User: The target is Virulence factor domain-containing protein, from Alphaproteobacteria.

Target sequence: MAEVTVVYWRDIPAQVIVGRGRKGAKRQLAERFEKAIDRCAMRVGAAGTDAYLAEWRRGEPYEVPGTPEEAAAREAERLEAAYDQDRLKALIENDGRDATAGEPAGIETTGSTGGES

Starting nanobody, numbered sequentially along its chain: EVQLVESGGGLVQPGGSLTLSCAASGFTSRLIVMAWYRQAPGKKRELVAGIGGGSLTDYMDSVKGRFTISRDNAKNSVYLQMNSLRAEDTAVYYCAAADPASDGDPLEFDYWGQGTLVTVSS

Co-folded model of the target and the binder:
Amino acid sequence: MAEVTVVYWRDIPAQVIVGRGRKGAKRQLAERFEKAIDRCAMRVGAAGTDAYLAEWRRGEPYEVPGTPEEAAAREAERLEAAYDQDRLKALIENDGRDATAGEPAGIETTGSTGGES
Amino acid sequence: EVQLVESGGGLVQPGGSLTLSCAASGFTSRLIVMAWYRQAPGKKRELVAGIGGGSLTDYMDSVKGRFTISRDNAKNSVYLQMNSLRAEDTAVYYCAAADPASDGDPLEFDYWGQGTLVTVSS
Repeated sequence: MAEVTVVYWRDIPAQVIVGRGRKGAKRQLAERFEKAIDRCAMRVGAAGTDAYLAEWRRGEPYEVPGTPEEAAAREAERLEAAYDQDRLKALIENDGRDATAGEPAGIETTGSTGGES
Repeated sequence: EVQLVESGGGLVQPGGSLTLSCAASGFTSRLIVMAWYRQAPGKKRELVAGIGGGSLTDYMDSVKGRFTISRDNAKNSVYLQMNSLRAEDTAVYYCAAADPASDGDPLEFDYWGQGTLVTVSS
């Protein structure tokens, strides 16, 4: 099992980290993610250095099977597939945040309360 | 080991130009936010220009239109092109980096170079 952390700017993913500390396996997402973050930051007025840095966050860690290197590659591929260019455009147009329609999911069972993107 | 090494400082006349360079080594991520700070004698250190991983740039008001920050990710280097230099630009210039993926506070620049002196004098 490997512990995965995704680094986001608001809700736009940028990098996958597996393991602890500075020597853990890392995989930066495709360049289009950096460009989307830049465009979003300019659009929302968070382009100043302090404001820009303030929006970086680490997602909640989760575990996946495999070695750190395998997990980093696989999770980066999953994120790149999930965040296509249309989704990145939608994030930029919604201030870097995942759209929340305010409508609850249908019937809720245990284990899915946190919502997945 | 992470290192930032500045170069390109020197003595220049008002209206002149200089290019500062900062070579970065030891980073394992390309999401590094990089910046130039300066500190004049008797003053607090101040942000001059910053550049994000996707080339988003920011400048203090007094240098807008005169200074340009850029980076070359293939060389892990950041540059500050300083044009139309003025006496008030005299300072030690520092390269700094922040790594959003680090364990530390991403709001802070954790890595600093030794500084390079720029003197603008007639």

All structures, and all verdicts on whether binding rises, falls or holds, are computed rather than measured.

The first trial is A101N, in the binder's CDR3. What does it do?

Reply: It is expected to hurt badly, so the starting design stays. Binder Ala101 rests against target Ile17, and its backbone hydrogen-bonds to target Arg58. With Asn, no reliable binding pose emerges. A larger, polar side chain probably fits poorly beside that hydrophobic isoleucine.

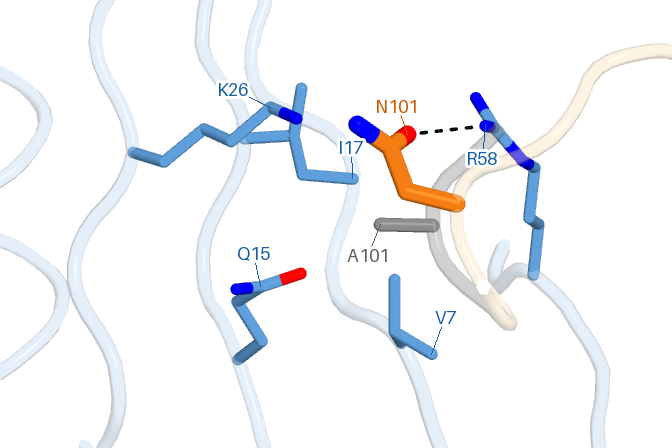
A101N is shown with the old side chain gray, the new one orange, and target Val7, Gln15, Ile17, Lys26 and Arg58 blue. Here and below, any dashes link polar atoms that lie close in one sampled model; some don't hold up in repeat predictions, and the text doesn't count them.

User: What about L56E, in CDR2?

Reply: This replacement is also expected to hurt greatly and is dropped. Binder Leu56 lies against target Asp38, Met42, Ala47 and Tyr52, whereas the Glu variant cannot be placed with confidence. A likely reason is that it puts a negative charge on a mostly nonpolar patch, next to the already negative Asp38.

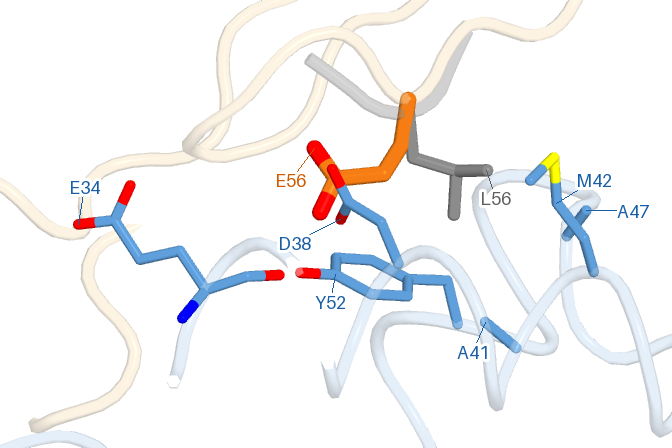
L56E is laid onto the earlier design's pose, near target Asp38, Met42, Ala47 and Tyr52.

User: How does P100I fare in CDR3?

Reply: Little change is expected, so Pro stays. Binder Pro100 touches target Trp56, while Ile instead meets target Val7, Gln15 and Ile17 and makes a backbone hydrogen bond to Arg58. The new contacts on these strands may simply offset the one given up.

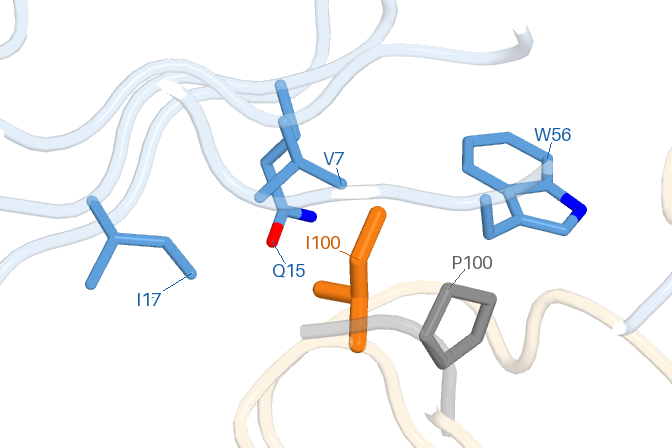
P100I appears with target Val7, Gln15, Ile17 and Trp56.

User: And A101E, one position along?

Reply: It is expected to hurt severely and is not kept. The binder's Ala contacts target Ile17 and Arg58, but Glu, like Asn, yields no trustworthy pose. Although target Lys26 and Arg58 offer positive charges nearby, the cost of a bigger polar group seems to outweigh any attraction.

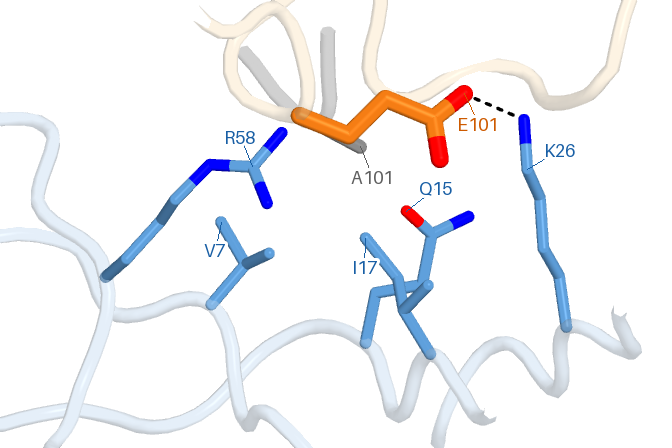
A101E is drawn beside target Ile17, Lys26 and Arg58.

User: What happens with A101G?

Reply: Binding is expected to stay about the same, and Ala remains. Gly only grazes target Val7, Gln15, Ile17, Lys26 and Arg58, without Ala's packing on Ile17 or its hydrogen bond to Arg58. This suggests that being small matters more here than making those contacts.

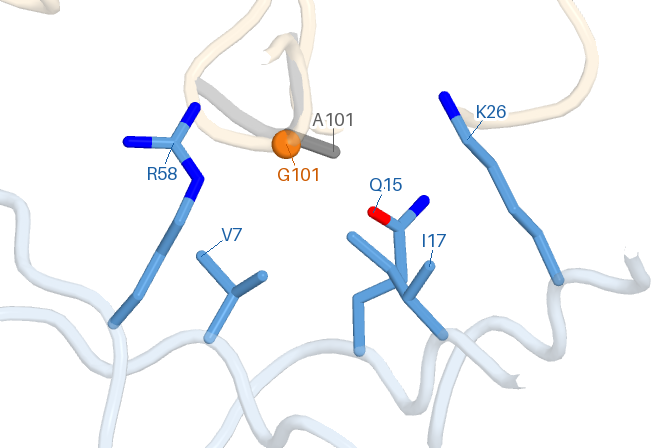
A101G sits among target Val7, Gln15, Ile17, Lys26 and Arg58.

User: What does D58S do in CDR2?

Reply: It is expected to hurt, leaving the starting sequence as the best design so far. Binder Asp58 sits against target Gly48 and hydrogen-bonds to both the backbone and side chain of target Thr49, where a loop enters a helix. The Ser variant has no dependable pose. Its short, neutral side chain probably cannot reproduce the carboxylate's hydrogen bonds.

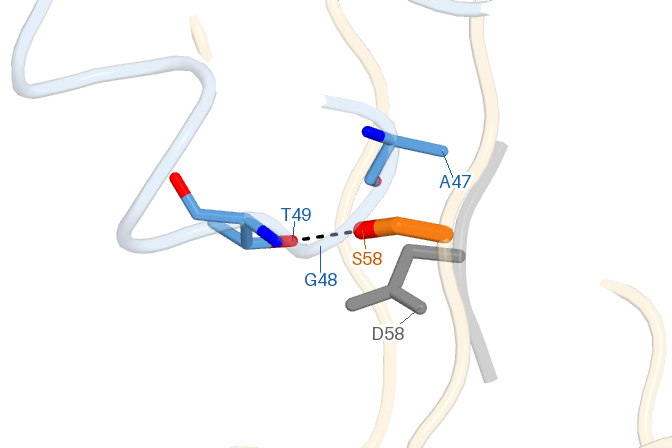
D58S is shown next to target Ala47, Gly48 and Thr49.

User: How about G52M, in the same loop?

Reply: This one is expected to help and is carried forward. Binder Gly52 hardly reaches target Tyr52, while Met lies against target Gly48, Thr49 and Tyr52. Its flexible, nonpolar side chain appears to fill space that glycine leaves empty beside the aromatic ring.

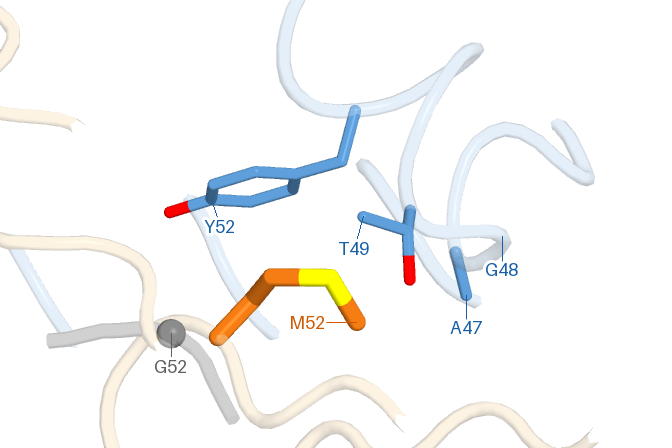
G52M appears with target Ala47, Gly48, Thr49 and Tyr52.

User: With Met52 in the binder, what does G50D do?

Reply: It is expected to hurt a great deal and is discarded. Binder Gly50, in CDR2, just brushes target Thr49, and with Asp the complex cannot be modelled confidently. There may be too little room for a charged side chain, and nearby target Asp50 could repel it.

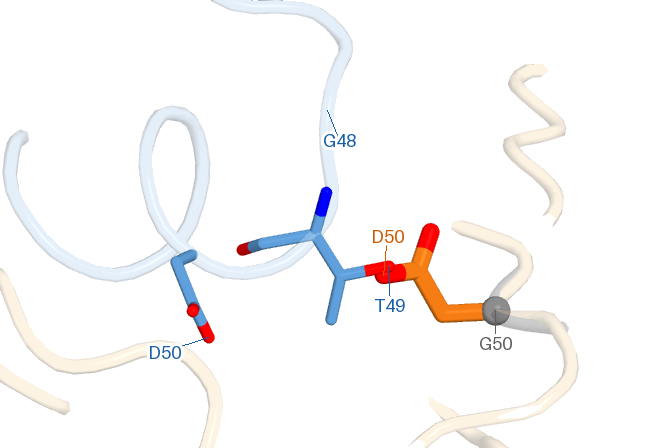
G50D is overlaid on the earlier design's pose, with target Gly48, Thr49 and Asp50.

User: What is the outcome of A98V, in CDR3?

Reply: It is expected to help, so the best design so far becomes G52M + A98V. Both Ala and Val touch target Leu53, but the branched Val plausibly fits that hydrophobic helix residue more snugly. Elsewhere, binder Ala101 gains contact with target Val7 and binder Leu107 with target Asp50, while binder Leu56 loses target Ala47.

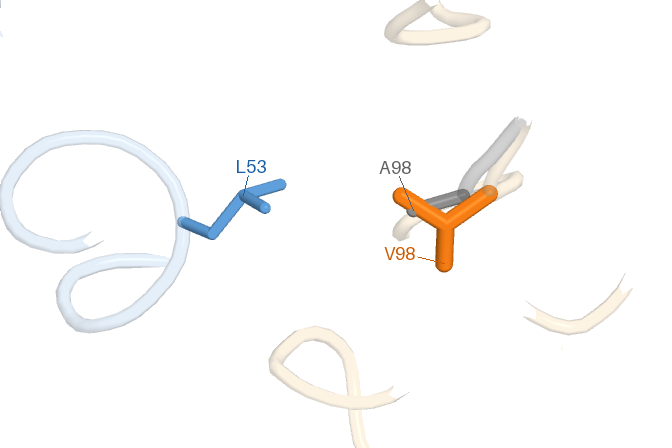
A98V is drawn with target Leu53.

User: And L56I, back in CDR2?

Reply: No real difference is expected, so Leu is retained. Ile keeps Leu's contacts with target Asp38, Met42 and Tyr52 and adds Ala47. Given the result with Glu, this patch seems to care more about hydrophobic character than about where the side chain branches.

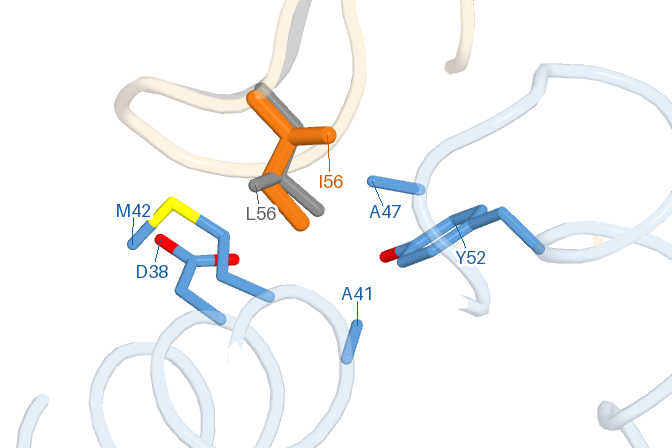
L56I is shown against target Asp38, Met42, Ala47 and Tyr52.

User: What comes of G54R, also in CDR2?

Reply: It is expected to be neutral and is not adopted. Arg preserves binder Gly54's backbone hydrogen bond to target Asp38, lies along target Glu31, Glu34 and Lys35, and forms salt bridges with the glutamates. However, binder Asp99 loses its salt bridge to target Lys26. That loss, or the cost of drawing charged groups away from water, may cancel the gain.

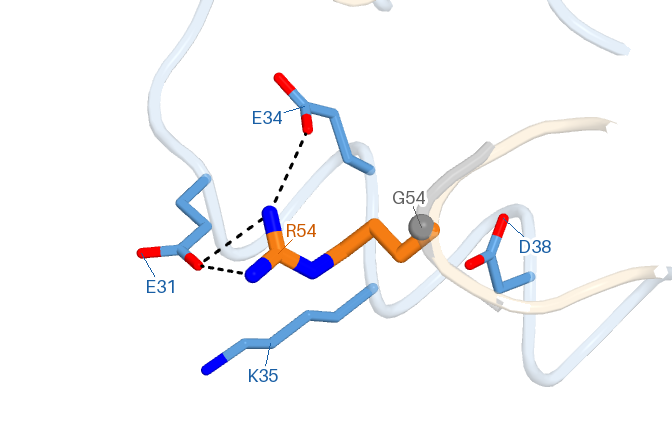
G54R appears alongside target Glu31, Glu34, Lys35 and Asp38.

User: How does A101I turn out?

Reply: This replacement is expected to hurt, so Ala stays. Ile retains Ala's contact with target Val7 and backbone hydrogen bond to Arg58, and also reaches target Gln15. Yet binder Leu31 leaves target Gln28, binder Asp99 loses its salt bridge to target Lys26, and binder Ser102 loses its backbone hydrogen bond to target Arg58. Even nonpolar bulk here appears to disturb the surrounding interface.

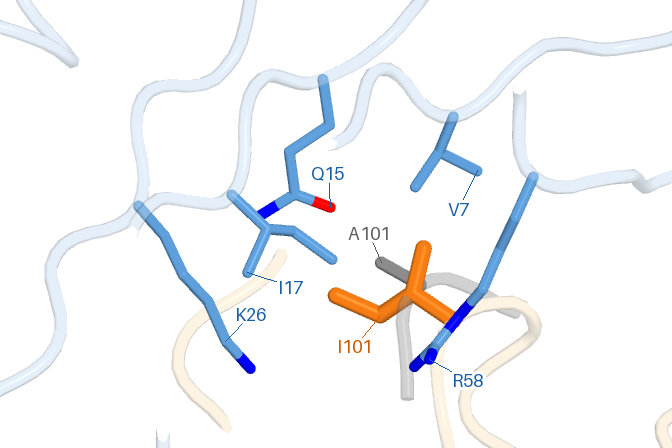
A101I is drawn among target Val7, Gln15, Lys26 and Arg58.

User: What about P100L?

Reply: It is expected to hurt and is set aside. Leu touches target Trp56 just as Pro does, but binder Arg30 loses its salt bridge to target Glu34, and binder Leu31 parts from target Gln28. Binder Ala101 trades target Val7 for Ile17 and Lys26, and binder Leu56 regains target Ala47. Since Ile is tolerated in the starting design, the trouble may lie in Leu's shape and the CDR1 losses more than in removing proline.

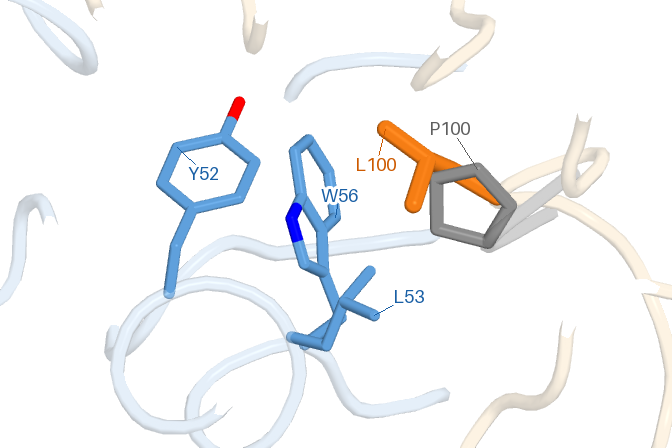
P100L is shown with target Tyr52, Leu53 and Trp56.

User: In CDR1, what does V33I do?

Reply: It is expected to hurt, and Val is kept. Either side chain rests on target Tyr52 and Leu53, and binder Ala101 merely switches from target Val7 to Ile17. The contacts do not explain this result.

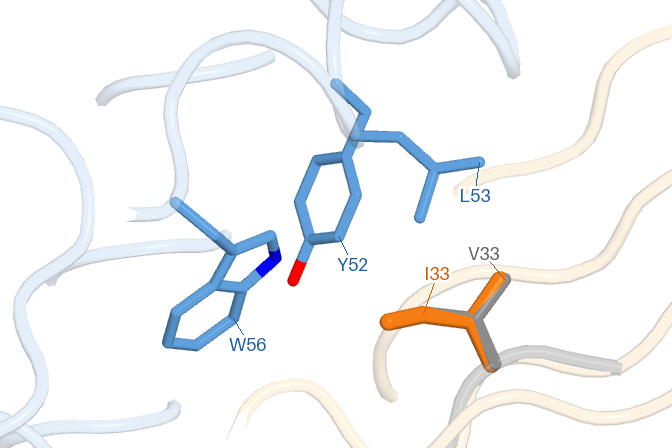
V33I sits beside target Tyr52, Leu53 and Trp56.

User: What happens with G53L, in CDR2?

Reply: It is expected to help and joins G52M + A98V in the best design so far. Binder Gly53 only skims target Asp38 and Tyr52. Leu presses against target Glu34 and Trp56, and its backbone hydrogen-bonds to target Tyr52.

The pose also shifts, bringing binder Ser29, Ile32 and Pro100 against target Lys26, Trp56 and Val7, respectively. Binder Arg30 gives up its backbone hydrogen bond to target Gln28, and binder Leu31 leaves target Ala14 and Gln15. Covering the tryptophan with a nonpolar side chain is a plausible source of the gain, though the rearrangement may contribute.

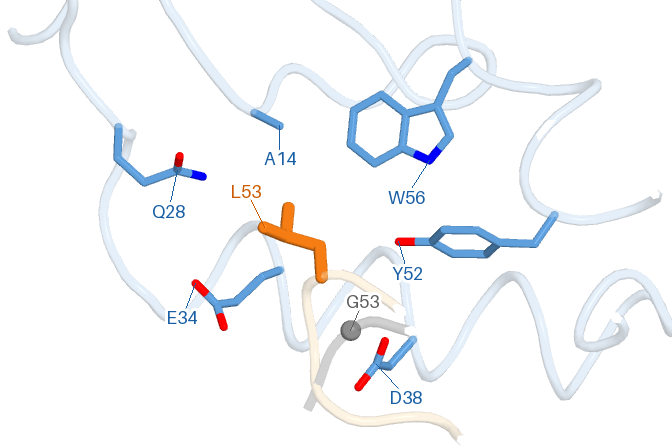
G53L appears with target Glu34, Asp38, Tyr52 and Trp56.

User: How does L56I fare in this shifted pose?

Reply: Again it is expected to make little difference, so Leu stays. Both side chains contact target Asp38, Met42 and Ala47. Binder Ser55 gains backbone and side-chain hydrogen bonds to target Asp38, while binder Leu107 loses target Arg57, apparently an even exchange.

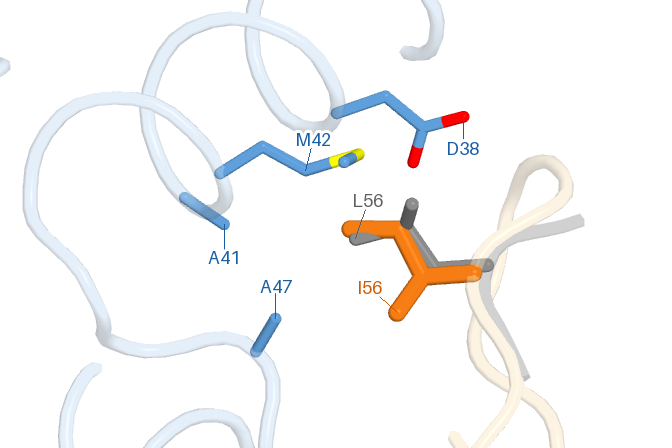
L56I is drawn near target Asp38, Ala41, Met42 and Ala47.

User: And M52H?

Reply: Binding is expected to hold steady, and Met remains. Binder Met52 lies against target Thr49 and Tyr52. His keeps the tyrosine contact and exchanges Thr49 for target Ala47, touching it and hydrogen-bonding to its backbone. Either side chain seems able to fill the space beside the ring.

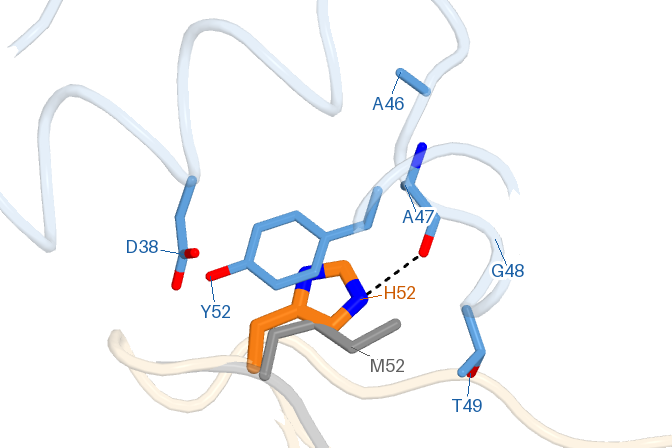
M52H is shown with target Ala47, Gly48, Thr49 and Tyr52.

User: What does V98Y do?

Reply: It is expected to hurt and is not carried forward. Tyr keeps Val's contact with target Leu53 and extends to target Trp56. Binder Ser29 now hydrogen-bonds to target Gln15, and binder Leu31 returns to target Gln15 and Gln28, but binder Ser29, Ile32 and Pro100 lose the contacts they gained with G53L. The large ring probably crowds an arrangement that accommodates Val.

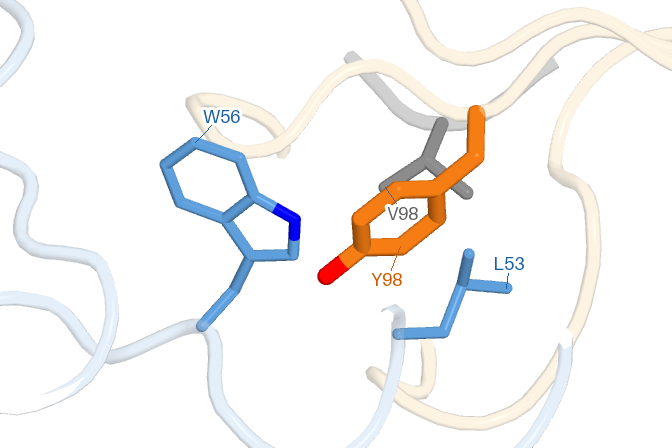
V98Y appears beside target Leu53 and Trp56.

User: Which design is best overall?

Reply: It is G52M + G53L + A98V, which is predicted to bind far better than the starting nanobody and has a confidently modelled interface.

Final sequence: EVQLVESGGGLVQPGGSLTLSCAASGFTSRLIVMAWYRQAPGKKRELVAGIMLGSLTDYMDSVKGRFTISRDNAKNSVYLQMNSLRAEDTAVYYCAAVDPASDGDPLEFDYWGQGTLVTVSS

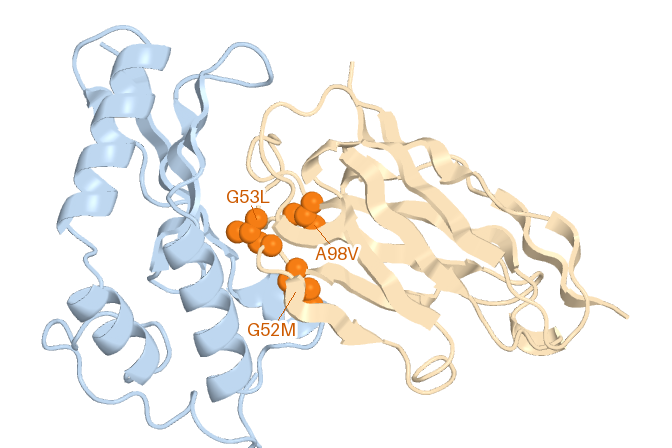
The whole final complex is shown with the target pale blue, the binder pale orange and the side chains that differ from the start as orange spheres.

User: What does this target want from a binder?

Reply: The predictions favor well-fitted, mostly nonpolar side chains over target Thr49, Tyr52, Leu53 and Trp56. On the binder, that means Met or His at 52, Leu at 53 and Val at both 33 and 98, supported by Ile32, Leu47, Leu107 and Phe109. Binder position 56 suits Leu or Ile against target Met42.

Polar contacts surround this patch. Binder Asp58 is favored for its hydrogen bonds to target Thr49. In the final model, binder Pro100, Ser102 and Gly104 offer backbone hydrogen bonds to target Arg58, binder Arg30 pairs with target Glu34, and binder Thr28 hydrogen-bonds to target Lys26.

The predictions also favor keeping binder position 101 as small as Ala or Gly. They argue against acidic replacements at 50 and 56, Ser at 58, Ile at 33, Tyr at 98 and Leu at 100. Extra salt bridges from position 54 bring no expected gain, so a new contact is best weighed against what it displaces elsewhere.